# A minibinder against nitrogen regulatory protein P-II

The starting design, a 72-residue minibinder, laid two helices against its target, nitrogen regulatory protein P-II.

Target sequence: MKKIEAIIKPFKLDEVKEALHEIGLQGITVTEAKGFGRQKGHTELYRGAEYVVDFLPKVKIELVIEDALVERAIEAIQQAAQTGRIGDGKIFVYAIEEAIRIRTGERGGDAI

Starting binder: EEEEEKEFKEFLKQFEKIYNAYEDYYYEGEEPDSLEYSFSFGGRNYTANLKDRSAYLLLQAAFRLYMAWRSR

Modelled complex:
């Protein structure tokens, strides 16, 4: 089983949730995040000093799925989240050694 | 009717515009179509000029409001 972690632009969250739902994936966790990227843009002065650009809002989506679904999940997330602009985000895939449902003690596929 | 959903969809479009304008200006060095950006929520209008430090506050406010709206 694999954990998928996607960091995306916040306004794409609904589209990604819908795309994952369409392939039967509904158990997702969402976290607010902030990202700092390359700064090639304009600089403004604040009180005579350069204004440092702050972090951009991002959303992190996490889910754990069976290996057979990983490629479908990646495609669903990528297609729903991409705009073609810089900052569209990244998807990371992690091997999961164990999943345990806290309520029941179920393990592995029965816990996800 | 779907009044709340309609307000949310409009807000989401405004949030995307603010986000893209801020990113284009400060990260990419592009000139946006407008320097003033706003969103409406709960009958109130929130506006900032992109060159003003308050533009980041507007972006953050929109983000937090969106996330709160989604968690209801």
């Amino acid at each position: 089983m694999k954990k998928i972690e996607a960091i995306i632009k916040p306004f794409k969250l609904d589209e990604v949730k819908e795309a994952l739902h369409e392939i039967g994936l509904q158990g997702i966790t969402v976290t607010e995040a902030k990202g700092f990227g390359r700064q090639k843009g304009h600089t403004e002065l604040y009180r005579g000093a350069e204004y440092v650009v702050d972090f951009l809002p991002k959303v992190k989506i996490e889910l754990v799925i069976e290996d057979a679904l990983v490629e479908r999940a990646i495609e669903a997330i990528q297609q729903a989240a991409q705009t073609g602009r810089i900052g569209d985000g990244k998807i990371f895939v992690y091997a999961i050694e164990e999943a345990i449902r806290i309520r029941t003690g179920e393990r592995g596929g029965d816990a996800i | 009717e779907e009044e709340e959903e309609k307000e949310f969809k409009e807000f989401l479009k405004q949030f995307e515009k603010i986000y893209n304008a801020y990113e284009d200006y400060y990260y990419e060095g592009e000139e946006p179509d407008s320097l003033e950006y706003s969103f409406s929520f709960g009958g109130r209008n929130y506006t900032a000029n992109l060159k003003d430090r308050s533009a980041y506050l507007l972006l953050q406010a929109a983000f937090r409001l969106y996330m709160a709206w989604r968690s209801r």

Helix 1 ran from the target's P10 and F11 toward its R85 and the long loop carrying H42. Helix 2 crossed the target's P57 and E32 and ended near its D14. All structures and mutation effects described here were inferred by computation, not measured.

## The faces of the two helices

The first variant, E16Y/E30H, replaced glutamates that rested on target F11 and grazed target H42, respectively. In its presence, predicted binding appeared diminished. The binder could not be placed reliably, so no contacts explained the loss.

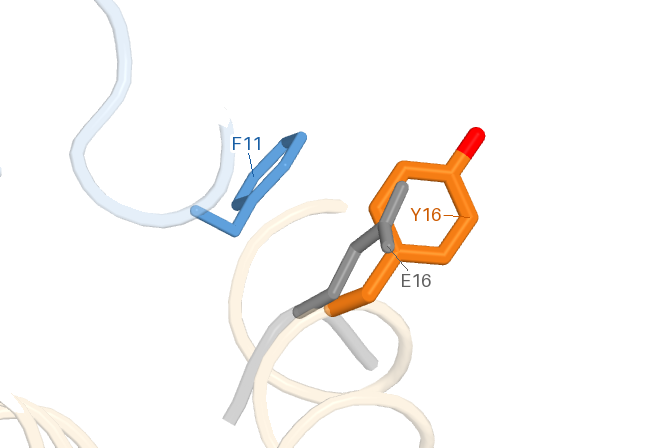
E16Y beside target F11, with the old side chain gray, the new one orange and the target blue. These views use one predicted model apiece and draw its polar contacts as dashes; the text follows the consensus of the predictions, so the two can differ.

E23A/L59V changed a glutamate that formed salt bridges with target K9 and R85, and a leucine lying against target P57. The pair was flagged as probably indistinguishable from the running best and was not kept. Alanine lost the bridges and only brushed target L56, while valine still reached P57, suggesting that those bridges were dispensable.

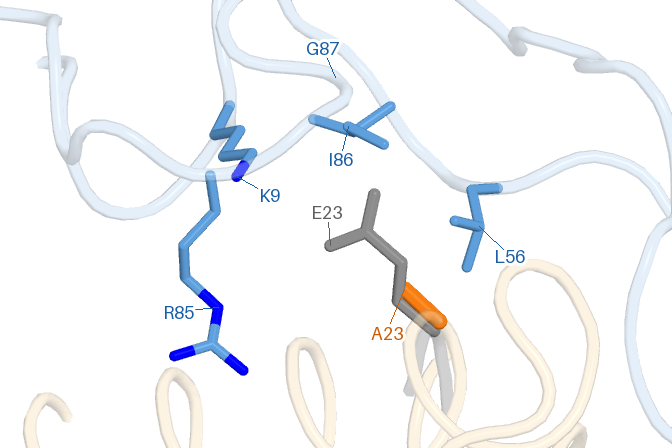
E23A with target K9, L56 and R85.

K51Y/M67V altered a lysine touching target E44 and a methionine touching target E32 and V59. If the binder took on both, its engagement was expected to be impaired. No dependable pose emerged, leaving the cause open.

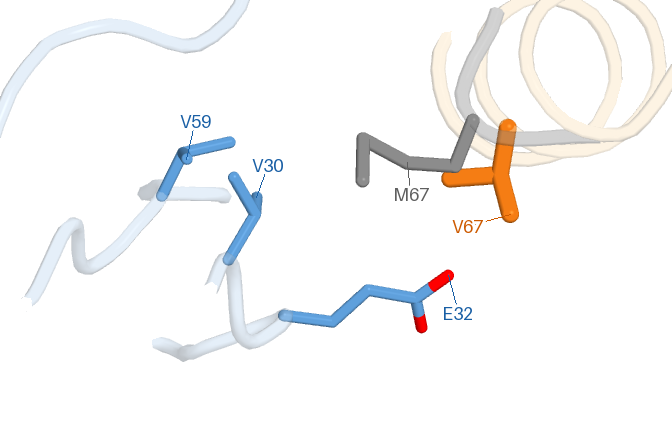
M67V with target V30, E32 and V59.

R53Y/F63I replaced an arginine against target Y46 and Y51, and a phenylalanine spanning target P10, E32 and P57. It was predicted to weaken binding greatly. The placement was too uncertain to interpret, and neither mutation could be blamed alone.

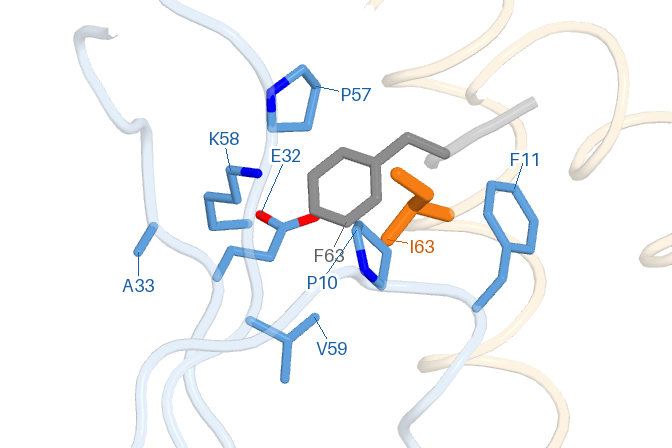
F63I with target P10, E32, P57 and V59.

In Y19I/D24H, the old tyrosine had nestled among target K9, P10, F11, L56 and P57, hydrogen bonding to K58 and the P57 backbone. The aspartate had paired with target R85. With these mutations present, modelled binding appeared sharply diminished. There was no trustworthy pose, although isoleucine could not have supplied tyrosine's side-chain hydrogen bonds.

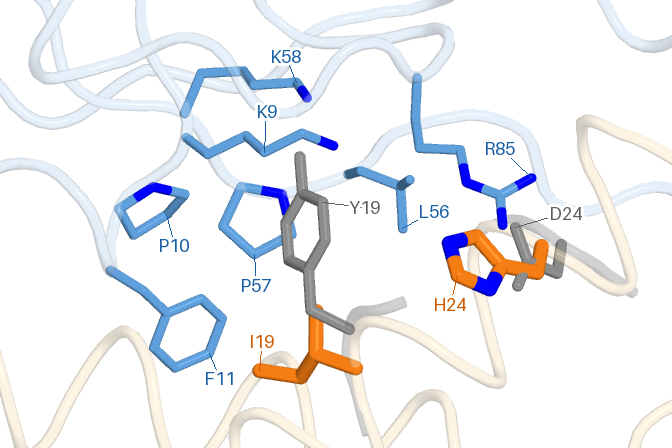
Y19I/D24H with target P10, P57, K58 and R85.

## The edges of the interface

E1G/E28H changed the binder's first residue, which had no lasting target contact, and a glutamate against target I86. Flagged as probably tighter in the prediction, it replaced the starting design as the running best. Histidine also lay against I86 and glycine stayed free, so the contacts did not explain the gain.

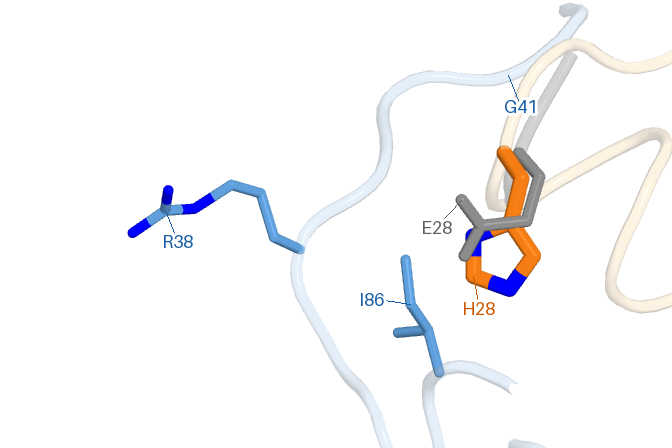
E28H with target R38, G41 and I86.

L12T/R53P exchanged a leucine on target F11 and the arginine beside target Y46 and Y51. Once the binder took these on, its engagement was expected to be greatly enhanced, and both were carried forward. Threonine only skimmed F11, proline stayed against both tyrosines, and binder F8 reached target D14. Proline may have steadied the start of helix 2, where its rigid ring is readily accommodated, but its contribution was not isolated.

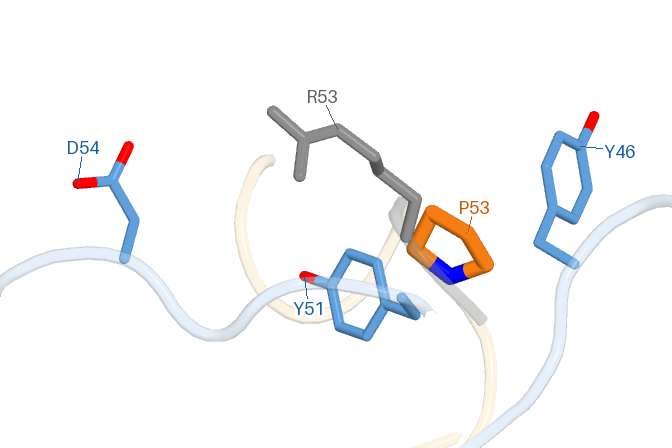
R53P with target Y46, Y51 and D54.

## Along helix 1

F8V/N20S shortened side chains that touched target D14 and R85, respectively. It was predicted to weaken binding. Valine scarcely reached D14, and serine left R85 for a glancing contact with target F11. The smaller residues probably covered too little surface, despite a new salt bridge from binder E30 to target R85.

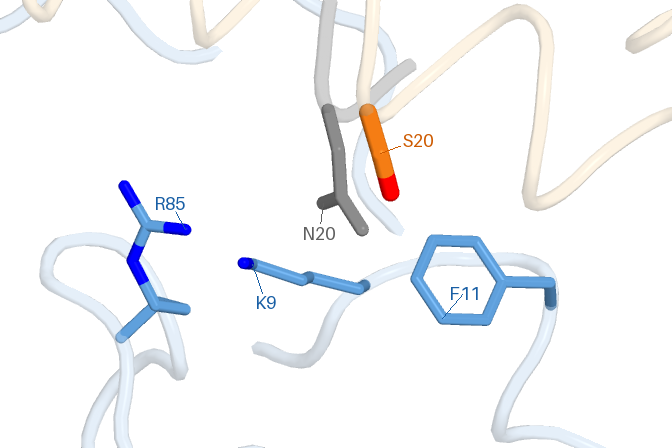
N20S with target K9, F11 and R85.

Y19Q/Y27D replaced the tyrosine bonded to target P57 and K58, and another lying across target F36, G37, V53 and L56. In their absence, computed binding appeared diminished. Glutamine retained target P10, F11 and the P57 backbone bond but lost K9, L56 and K58. Aspartate formed new hydrogen bonds to the target backbone at R38 and Q39. These polar gains apparently did not make up for the lost rings.

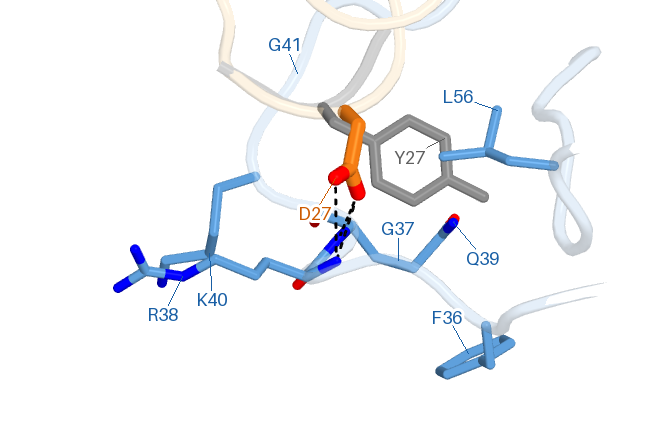
Y27D with target F36, G37, R38, Q39 and L56.

## Helix 2 and its surroundings

L59Y/F63M changed the leucine on target P57 and the phenylalanine across target P10, E32 and P57. The prediction flagged it as probably far looser than the running best. Tyrosine kept P57, but methionine held only P10, and binder Y22, Y56 and M67 each lost some packing. A poorer fit across the patch seemed likely.

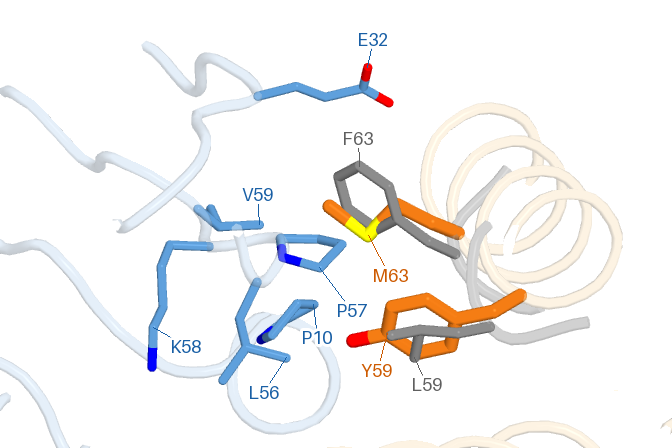
L59Y/F63M with target P10, E32 and P57.

E31G/F63L altered the same phenylalanine and a glutamate hydrogen bonded to target H42. If the binder adopted both, its engagement was expected to suffer. Glycine lost the hydrogen bond, and leucine kept target P10 and P57 but not E32. Either loss could have mattered.

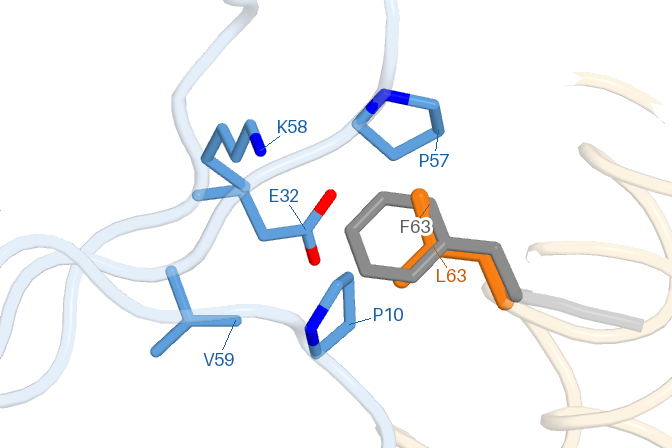
F63L with target P10, E32 and P57.

K51R/F63P changed that phenylalanine along with the lysine against target E44. It was predicted to weaken binding substantially. Arginine gained a salt bridge to E44, but proline missed target E32, and binder Y66 and M67 lost packing. Lacking a backbone amide hydrogen, proline probably disturbed the middle of the helix.

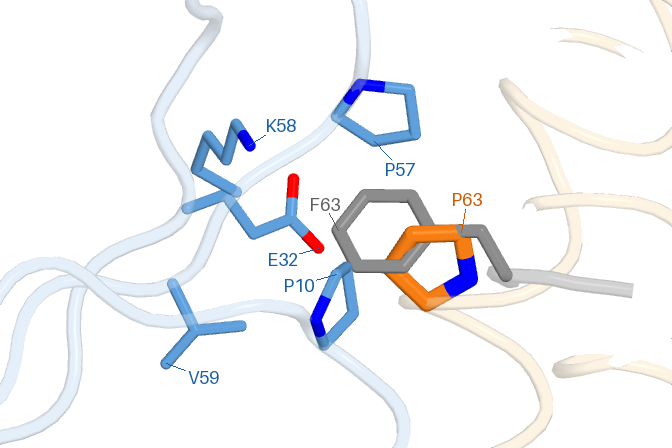
F63P with target P10, E32 and P57.

Y56D/F63I again replaced the phenylalanine, together with a tyrosine that touched target D54 and bonded to the F55 backbone. In the presence of this pair, predicted binding appeared greatly diminished. Aspartate merely grazed target Y51, and isoleucine reached only target P10. Lost aromatic surface was a plausible cause, perhaps compounded by a negative charge near target D54.

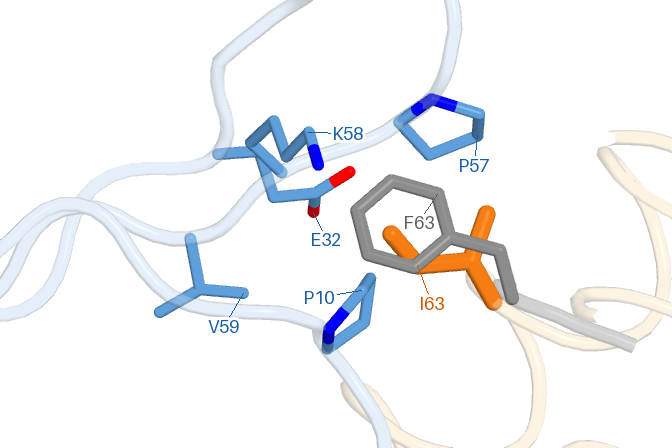
F63I with target P10, P57 and V59.

Y56Q/R70L changed that same tyrosine and an arginine salt-bridged to target D14. It was flagged as probably tighter in the model and became the running best. Glutamine stayed against target D54 without the backbone bond, leucine met target L13 and D14, and binder Y66 gained a hydrogen bond to the L13 backbone. Neutral glutamine may have suited its acidic neighbor better than aspartate had, and leucine offered L13 a nonpolar partner, though the effects could not be separated.

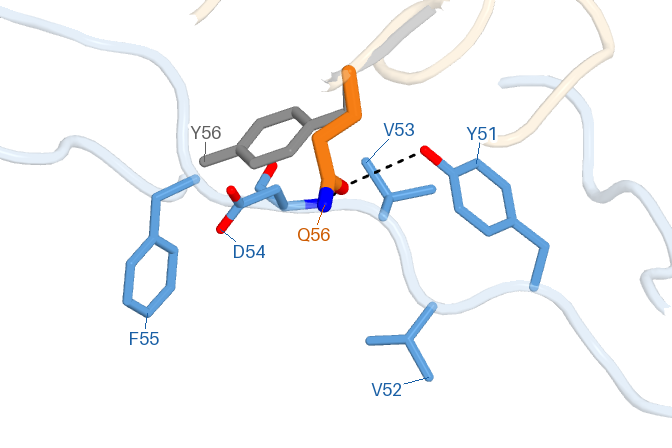
Y56Q with target Y51, D54 and F55.

## Around the target's P57

L59Y/F63R replaced the leucine on target P57 and the phenylalanine, which by now touched target V59 as well as P10, E32 and P57. If the binder took on these mutations, its engagement was expected to be severely impaired. Tyrosine spread onto target K34, F55 and L56, adding hydrogen bonds to the backbone. Arginine formed a salt bridge with target E32 but abandoned P10, P57 and V59. Uncovering that nonpolar patch probably outweighed the new bonds.

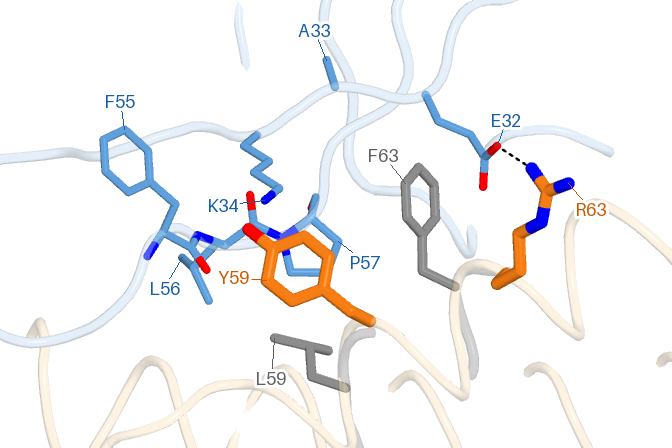
L59Y/F63R with target E32, K34, F55 and P57, the old binder laid onto the new pose.

Y19Q/G29N changed the tyrosine bonded to target P57 and K58, and a loop glycine skirting target K40, G41 and H42. It was predicted to weaken binding. Asparagine settled against G41, while glutamine again lost target K9, L56 and K58. The recurring loss pointed toward the missing tyrosine, though Y19Q was never tested alone.

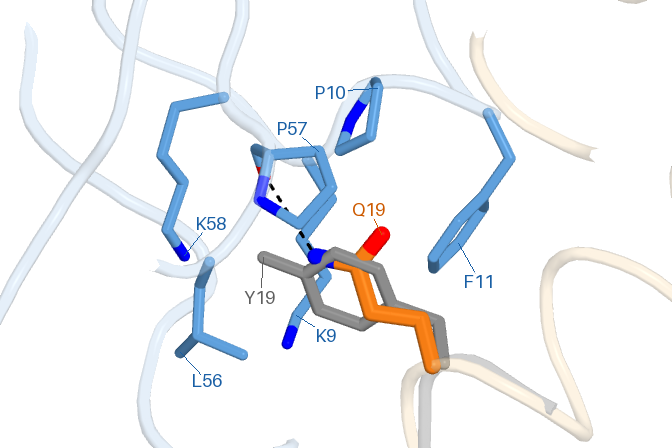
Y19Q with target K9, P10, F11, P57 and K58.

## The whole interface

The best design overall carried E1G/L12T/E28H/R53P/Y56Q/R70L. It was predicted to bind far better than the start, with a confidently modelled interface.

Final binder: GEEEEKEFKEFTKQFEKIYNAYEDYYYHGEEPDSLEYSFSFGGRNYTANLKDPSAQLLLQAAFRLYMAWLSR

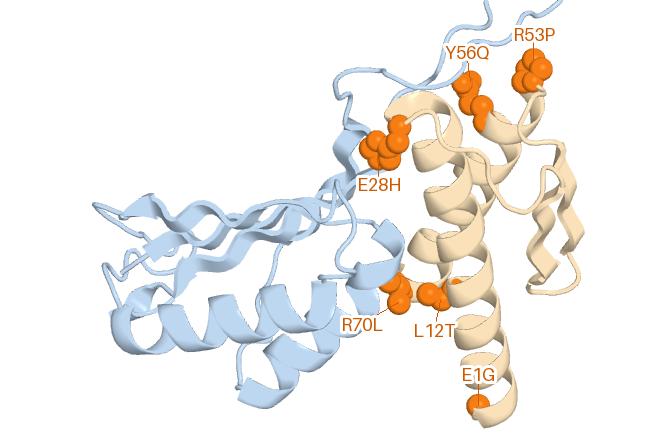
The final complex, with the target pale blue, the binder pale orange and side chains that differ from the start as orange spheres.

The predictions favored aromatic residues at the binder's core positions: Y19, combining a broad ring with hydrogen bonds to target P57 and K58, and F63, spanning target P10, E32, P57 and V59. Every variant that replaced either fared worse, though each carried a second mutation. Binder Y25, Y26 and Y27 held the target's long loop, while binder N20 and D24 met target R85.

Toward the edges, the predictions favored binder H28 against target I86, P53 against the loop tyrosines, neutral Q56 beside target D54 and nonpolar L70 beside target L13, each gained as part of a pair. They disfavored variants that put proline in the middle of helix 2, placed an acid at binder position 56, shortened binder F8 and N20 together, or traded the central rings for extra salt bridges and hydrogen bonds.